Designing a minibinder against a Microbacterium Mov34/MPN/PAD-1 family protein

This site poses a problem of mixed chemistry. A helix and a neighboring strand present greasy side chains, charged side chains and exposed backbone close together, and a binder has to accommodate all three. The target is a Mov34/MPN/PAD-1 family protein from an unclassified Microbacterium, possibly a single domain of it.

Target sequence: MALKIRPRAVEAIAEVIRGGSGALETGGALFGSDSAEVIEHATTPGPKAIHGPANFSRDREHTEAESSRLYRLDRSRWIGEWHTHPATELIPSEVDLATYVRHLTDPELRFERFLALICSASAPIQVAAWRIRIVSGRVTVDSPRLEVIHPS

Starting binder: MRREPYLLIFRKGNKREVFLVDEDPSPVRGQDDFDDLSALEISPDGKIRRIEDPRRFLRELRRRYR

Backbone model:
Amino acid sequence: MALKIRPRAVEAIAEVIRGGSGALETGGALFGSDSAEVIEHATTPGPKAIHGPANFSRDREHTEAESSRLYRLDRSRWIGEWHTHPATELIPSEVDLATYVRHLTDPELRFERFLALICSASAPIQVAAWRIRIVSGRVTVDSPRLEVIHPS
Amino acid sequence: MRREPYLLIFRKGNKREVFLVDEDPSPVRGQDDFDDLSALEISPDGKIRRIEDPRRFLRELRRRYR
Repeated sequence: MALKIRPRAVEAIAEVIRGGSGALETGGALFGSDSAEVIEHATTPGPKAIHGPANFSRDREHTEAESSRLYRLDRSRWIGEWHTHPATELIPSEVDLATYVRHLTDPELRFERFLALICSASAPIQVAAWRIRIVSGRVTVDSPRLEVIHPS
Repeated sequence: MRREPYLLIFRKGNKREVFLVDEDPSPVRGQDDFDDLSALEISPDGKIRRIEDPRRFLRELRRRYR
């Protein structure tokens, strides 16, 4: 099943990437419809984000403020994250997987699955989509196609 | 939680199988045919630590629950 994304979320990601160095990772959070698997919004990293050549940590306060704003706007919820890989394949690293599993196992977050977009750090911008679940102790990692859908 | 989960990543050829385990290795019972193993500890505060000798770690984990 394809993972769906709105043009505004694609453009938000692209704008962050175009404004970045290309040598350091950047990223943000994905918000949208959990049940329909639609990515409605992508956030910027925020001013307190940490950018490394092989690691990224988003600004928690910025992301929480965006979460509140986006919920008021269209009831969007936190459904995943996006980040760039400047020098490596667009595949979740072992550390990426451990981070996603941490989110999936957090009882306060209540994710049934976690979505990830891993992007190139410069133009032309390439995006690989990933869906992570845990079923009976097995971590499954799917690579769905990413389909841009327009608002109806 | 006082239990710290581990992520175990088994590789054979081009295939990768990934498991979440705590102190009970039941989910990886029978995972014996692999070329490479990685193990990561996920702390409650969100820090992730690579386990330096994952094969020894897996053997010790299995031995404790036998």

Every structure and every effect on binding described here comes from computation, not from experiment. The binder has 66 residues, so any higher residue number belongs to the target. At the start, the binder lays a four-stranded sheet against the target helix that runs through Glu94 to Thr105, while its second strand pairs with the target backbone at Gly137 and Val139. Each mutant is made from the running best and compared with it.

After G30P, the predicted affinity for the target is about the same. Position 30 lies in a binder loop, where neither glycine nor proline makes lasting contact with the target. Proline restricts the backbone far more than glycine, but this loop appears indifferent. The starting design remains the running best.

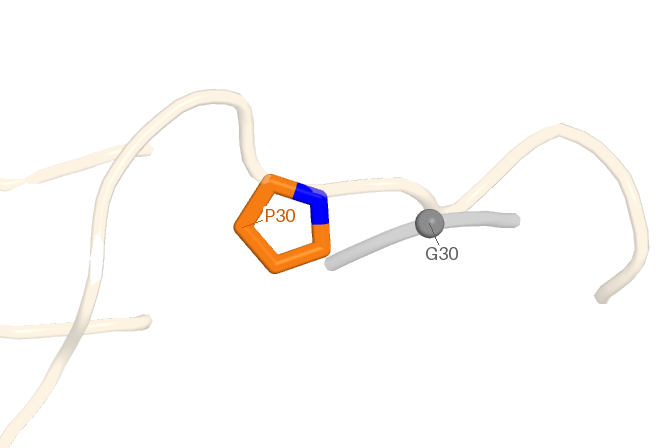
G30P, with the old binder laid onto the new model and no target residue near enough to draw; close-ups show the old side chain in gray, the new one in orange and target residues in blue. Each close-up shows one of several predicted models, with close polar atoms joined by dashes; some don't hold up in repeat predictions, and the text doesn't count them.

For the V18M variant, we'd expect stronger binding than the running best's. Val18, on the binder's second strand, rests against the target's Val139 and shares a backbone hydrogen bond with it. Methionine keeps both interactions and also reaches Leu97 and Val141. Nearby packing shifts too: the binder's Leu7 and Leu20 leave Val101 for Val139 and Thr105, respectively. The longer, flexible side chain probably fills a hydrophobic patch that valine only partly covers. Met18 is carried forward.

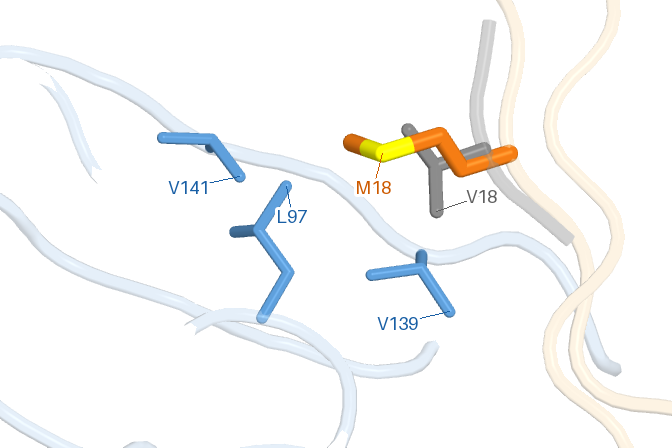
V18M beside the target's Leu97, Val139 and Val141.

Of the two, the running best and the S43A variant, neither is predicted to be the better binder. Ser43, on the third strand, only grazes the target's Arg102. Alanine gives up that contact, and the neighboring Ile42 loses touch with Ala98, at no evident cost. The hydroxyl seems dispensable, and the change is not kept.

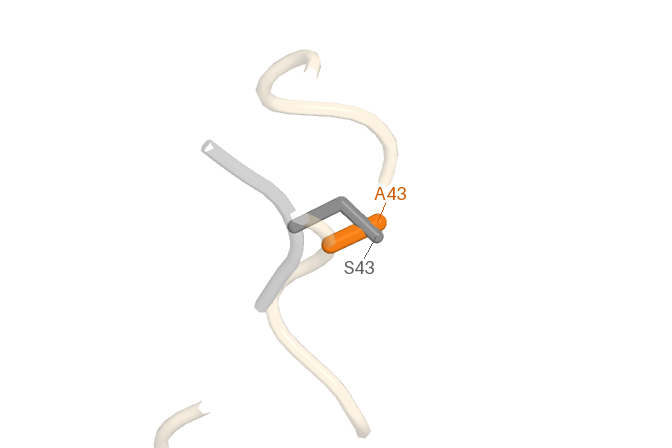
S43A, with no target residue close enough to be drawn.

After F19S, the computed affinity is lower. Phe19, on the second strand, lies against the target's Arg138, whereas serine merely brushes Arg138 and Gly137. Arginine offers a flat guanidinium group and a hydrocarbon stem, both good partners for an aromatic ring. A small polar side chain presumably leaves that surface uncovered.

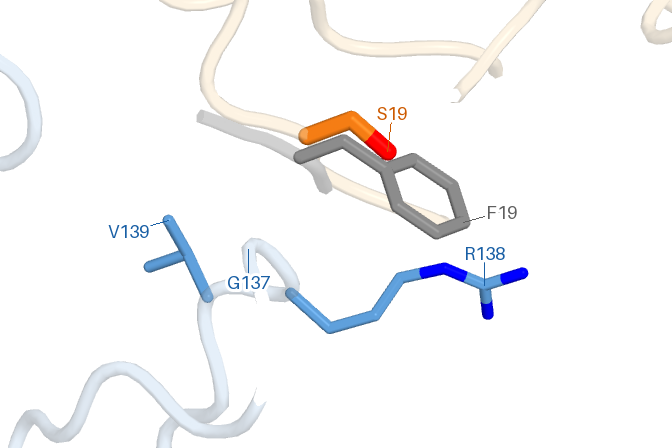
F19S beside the target's Gly137, Arg138 and Val139.

For the R2K/R16M/L61F variant, we'd expect weaker binding than the running best's. Position 2, in a loop, and position 61, in the binder's helix, make no persistent target contact before or after. On the second strand, Arg16 lightly touches the target's Leu97 and Val141, and methionine retains only the touch on Leu97. So small a difference does not explain the result, and we cannot single out one change.

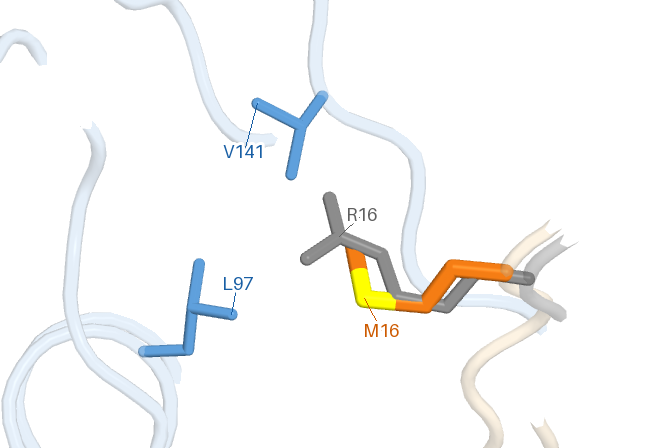
R16M beside the target's Leu97 and Val141.

Of the two, the running best and the R11L/E17F/F19R variant, the running best is predicted to bind far better. The mutant has no reliable modelled arrangement on the target, so we can only reason from what is removed. Arg11, on the first strand, forms a salt bridge with the target's Glu94, and Glu17, on the second, forms one with Arg138. Hydrophobic replacements can make neither, and Arg19 would put a positive charge beside Arg138. Any of these could contribute.

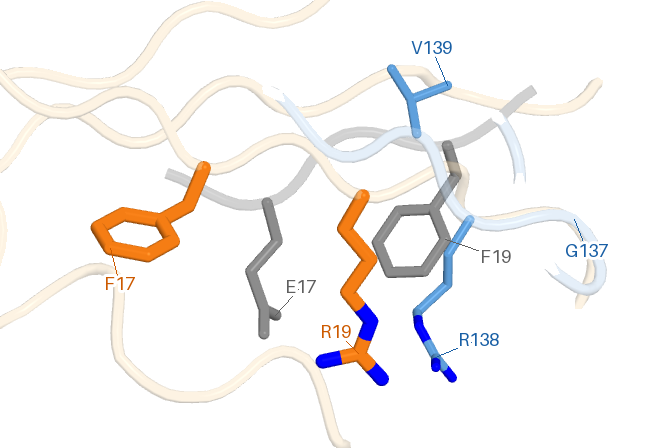
F19R and E17F beside the target's Gly137, Arg138 and Val139.

After E17D/F19V/I42V, the modelled affinity is lower. Each side chain gets smaller, yet Asp17 still pairs with the target's Arg138 and Val19 still rests against it. The clearest difference is on the third strand, where Ile42 spans the target's Ala98, Val101 and Arg102 but valine reaches only Arg102. Thinner packing on the helix is a plausible cause, although the changes are not tested separately.

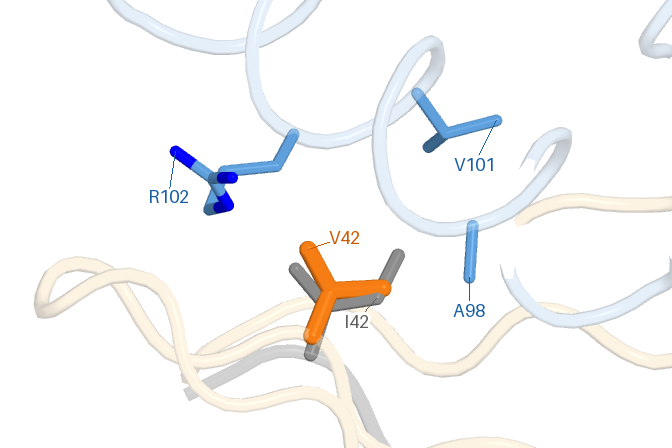
I42V beside the target's Ala98, Val101 and Arg102.

For the M18G variant, we'd expect much weaker binding than the running best's. The backbone hydrogen bond to the target's Val139 survives, but the side-chain packing on Leu97, Val139 and Val141 disappears, as does the binder's Arg11 salt bridge to Glu94. Glycine is also a poor strand former. Backbone pairing apparently needs the support of a side chain that fills the adjacent patch.

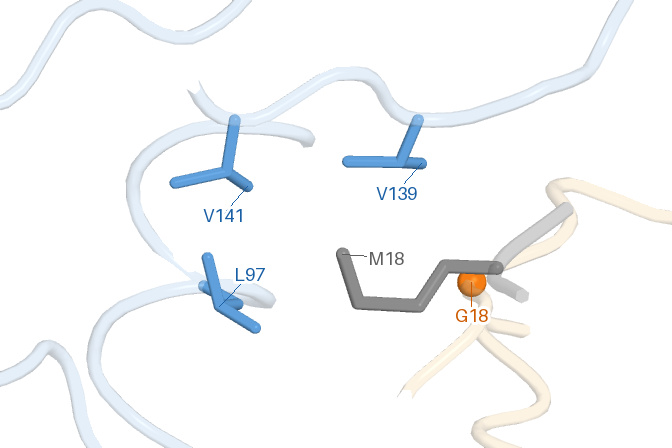
M18G beside the target's Leu97, Val139 and Val141.

Of the two, the running best and the M18Y/S43D/R50Y variant, the predicted better binder is the running best. Tyr18 reaches the same target residues as methionine, and Asp43, like serine, only skims Arg102. On the fourth strand, Arg50 gives up its salt bridge with the target's Glu94, and tyrosine offers a hydrogen bond and packing instead. Losing that charge pair may matter, but so may the fit of a rigid ring at position 18.

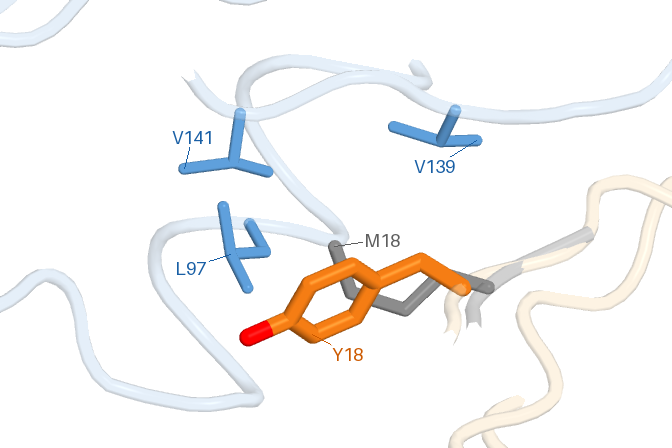
M18Y beside the target's Leu97, Val139 and Val141.

After L7F, the predicted affinity is far lower. Leu7 projects from the first strand onto the target's Leu97, Ala98 and Val139, between the helix and the strand. With phenylalanine, no dependable binding arrangement emerges. Both side chains are hydrophobic, so the likely difficulty is fitting a broad ring into a space that suits leucine.

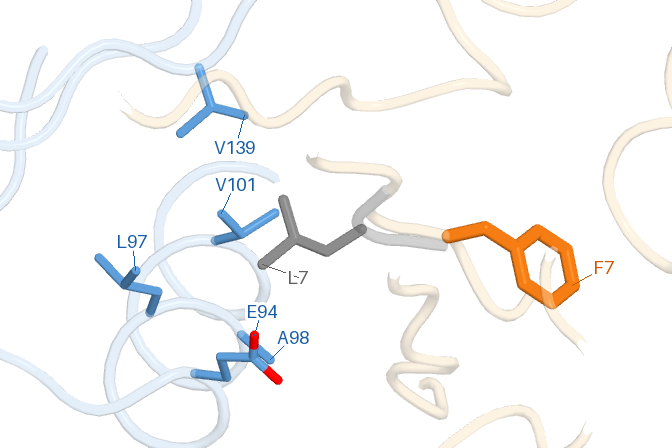
L7F, laid onto the earlier design's arrangement, with the target's Glu94, Leu97, Ala98, Val101 and Val139.

For the P27H/S38K/S43Q variant, we'd expect weaker binding than the running best's. His27 brings a previously uninvolved loop against the target's Gly137, and Gln43 stays in marginal contact with Arg102. On the third strand, Ser38's hydrogen bond to Glu94 becomes a lysine salt bridge with added packing. However, the binder's Arg11 loses its own bridge to Glu94, and Gly46 loses a backbone hydrogen bond to Arg102. Lysine may simply compete for an acid that already has partners, though its effect is not isolated.

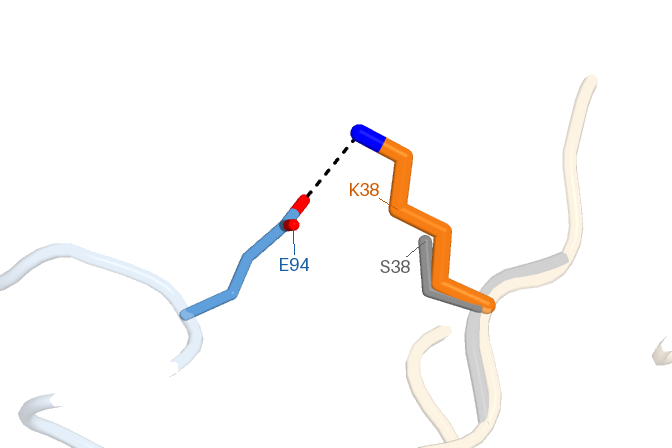
S38K beside the target's Glu94.

Of the two, the running best and the I42D variant, the running best is by far the better binder in the predictions. Ile42 covers the target's Ala98, Val101 and Arg102, while the aspartate mutant cannot be placed on the target with confidence. An acid might look attractive near Arg102, but the surface is otherwise nonpolar. Burying a carboxylate there would probably cost more than any charge pairing repays.

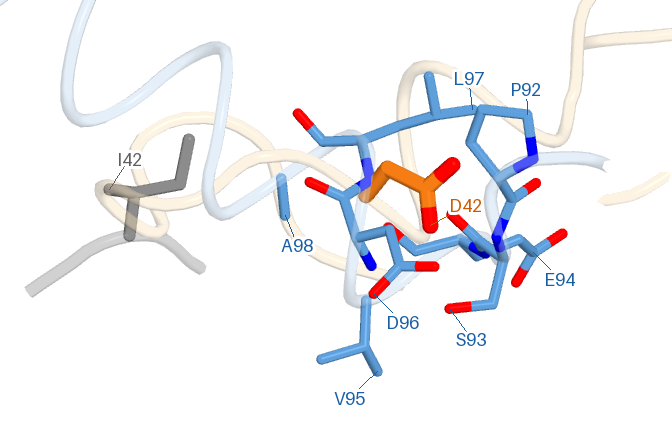
I42D, laid onto the earlier design's arrangement, with the target's Pro92 through Ala98.

After R11Y/E17D/F19L, the computed affinity is lower. Tyr11 replaces the salt bridge to the target's Glu94 with a hydrogen bond. Asp17 and Leu19 preserve charge pairing and packing at Arg138, but Met18, between them, slips off Leu97. As at position 50, a tyrosine in place of an arginine accompanies a predicted loss, and again other changes could share the responsibility.

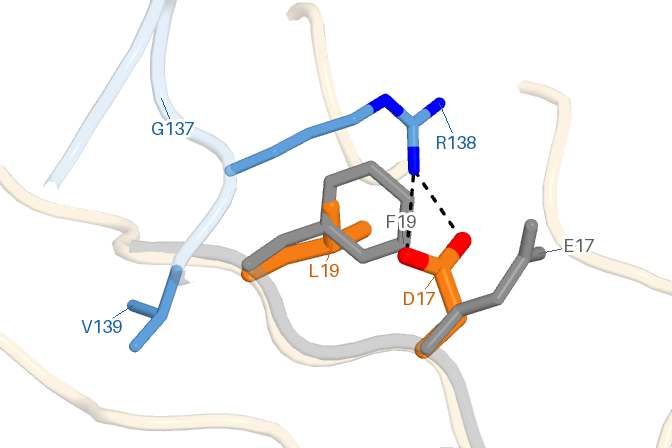
F19L and E17D beside the target's Gly137, Arg138 and Val139.

For the E17T/P27N/I48D variant, we'd expect much weaker binding than the running best's. Thr17 cannot form the salt bridge to the target's Arg138 and hardly meets it. Asn27 gains a hydrogen bond to the backbone of Gly137. On the fourth strand, Ile48's packing on Ala98 gives way to an aspartate salt bridge with Arg102, and the binder's Leu40 loses Val95. The new polar contacts seem a poor trade for the lost packing and the original charge pair.

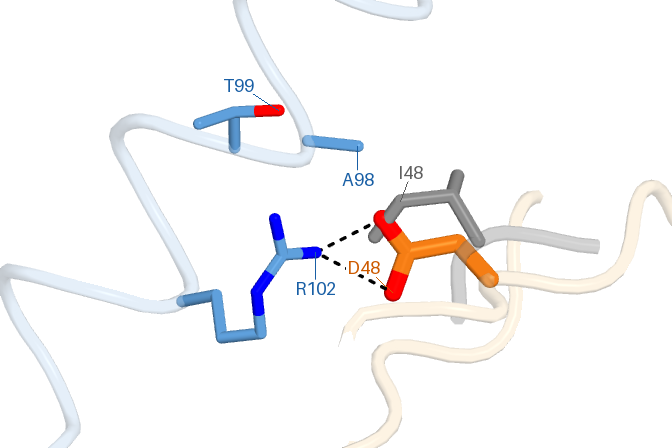
I48D beside the target's Ala98, Thr99 and Arg102.

Of the two, the running best and the M18S/S38K/G46W variant, the running best is expected to bind much more tightly. The mutant sits differently on the target. Ser18 contacts Val141 but loses Leu97 and the pairing with Val139, and Lys38 leaves Glu94 for Glu89 and nearby residues. Gly46, on the fourth strand, hydrogen-bonds to Arg102 through its backbone, whereas tryptophan spreads over Val101, Thr105, Ile134, Gly137 and Val139. These contacts belong to another binding mode, so they are not additions to the original interface.

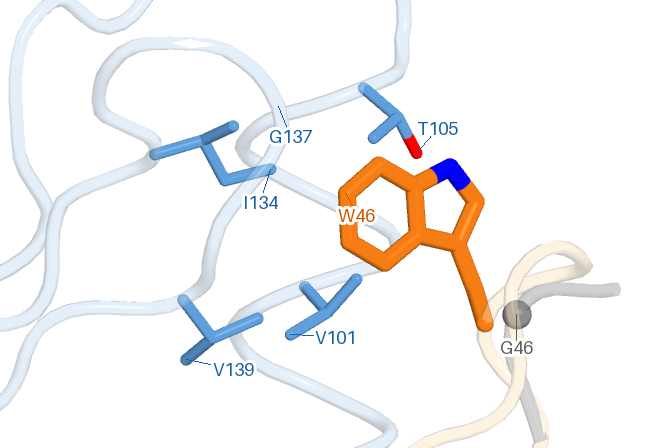
G46W, with the old binder laid onto the new model, beside the target's Val101, Thr105, Ile134, Gly137 and Val139.

After L7E, the modelled affinity is far lower, and no convincing complex is obtained. Glutamate would bring a charge into leucine's place among the target's Leu97, Ala98 and Val139, where it would be hard to keep hydrated. Together with the phenylalanine mutant, this suggests that position 7 is selective for both shape and nonpolar character.

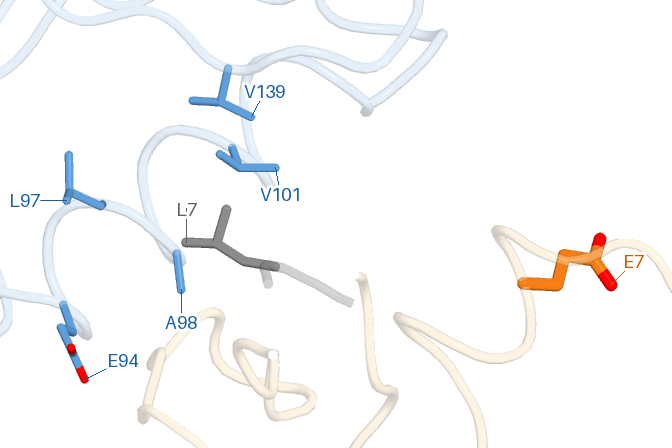
L7E, laid onto the earlier design's arrangement, with the target's Glu94, Leu97, Ala98, Val101 and Val139.

For the R16Y variant, we'd expect much weaker binding than the running best's. Arginine's light contacts with the target's Leu97 and Val141 shrink to tyrosine's light contact with Val141, and the binder's Leu20 moves from Thr105 to Val101. These small shifts do not account for so large an effect. Because this change is made alone, it does show that the prediction is sensitive to position 16.

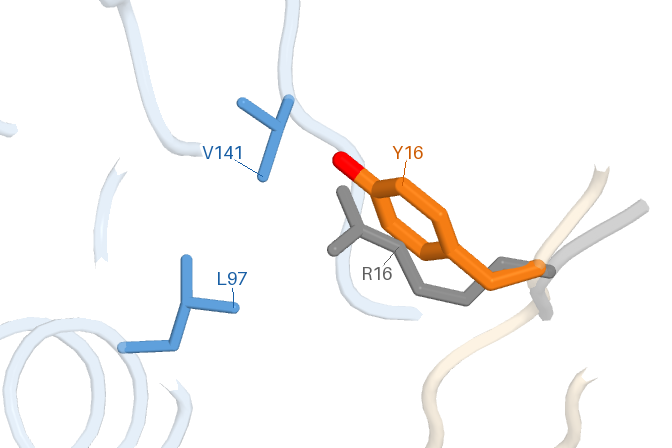
R16Y beside the target's Leu97 and Val141.

Of the two, the running best and the E4P/P5A/Y65N variant, the variant is predicted to be the far better binder. Positions 4 and 65 lie in loops and position 5 on the first strand, and none has sustained target contact before or after. Elsewhere, the binder's Leu20 moves from Thr105 to Val101, and Ile48 regains contact with Thr99. Similar shifts occur in mutants that fare worse, so the contacts do not explain the gain. An effect on the binder's own conformation is possible, but no single change can be credited. All three are kept.

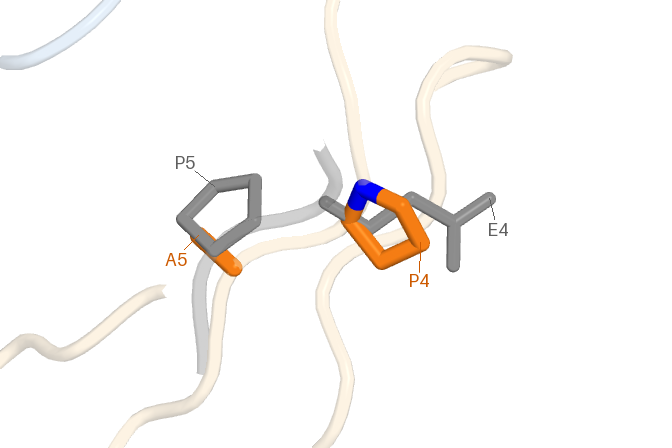
E4P and P5A, with no target residue close enough to be drawn.

The best design overall is therefore E4P/P5A/V18M/Y65N. It has a confidently modelled interface and is predicted to bind far better than the starting design.

Final binder: MRRPAYLLIFRKGNKREMFLVDEDPSPVRGQDDFDDLSALEISPDGKIRRIEDPRRFLRELRRRNR

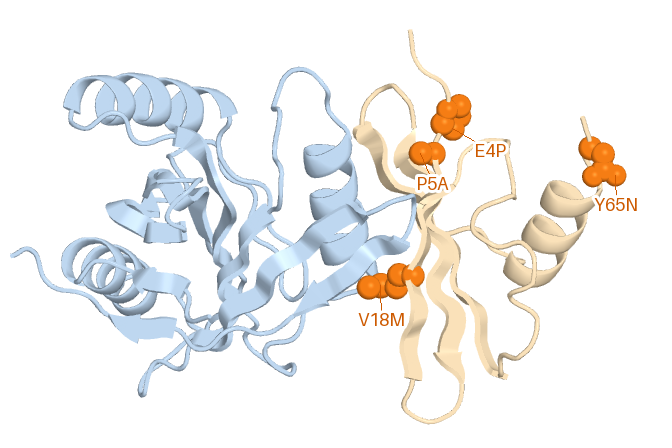
The whole final complex, with the target in pale blue, the binder in pale orange and side chains that differ from the start as orange spheres.

What does this target want from a binder? The predictions favor a sheet with a well-fitted aliphatic center: Leu7 against the target's Leu97, Ala98 and Val139, Ile42 against Ala98, Val101 and Arg102, and Leu40 and Ile48 alongside on the helix. They favor a second strand that pairs with the target backbone through positions 18 and 20, with a long, flexible hydrophobic side chain at 18 to cover Leu97, Val139 and Val141.

Around that center, the favored designs meet the target's Glu94 with Arg11, Arg50 and Ser38, and its Arg138 with Glu17 and the ring of Phe19, although only the ring is tested alone. They also keep Arg16 and include Pro4, Ala5 and Asn65, for reasons the contacts leave open. The predictions argue against acids at positions 7 and 42, phenylalanine at 7, tyrosine at 16, and very small side chains at 18 or 19. They give no support to adding polar contacts at the expense of existing packing or salt bridges.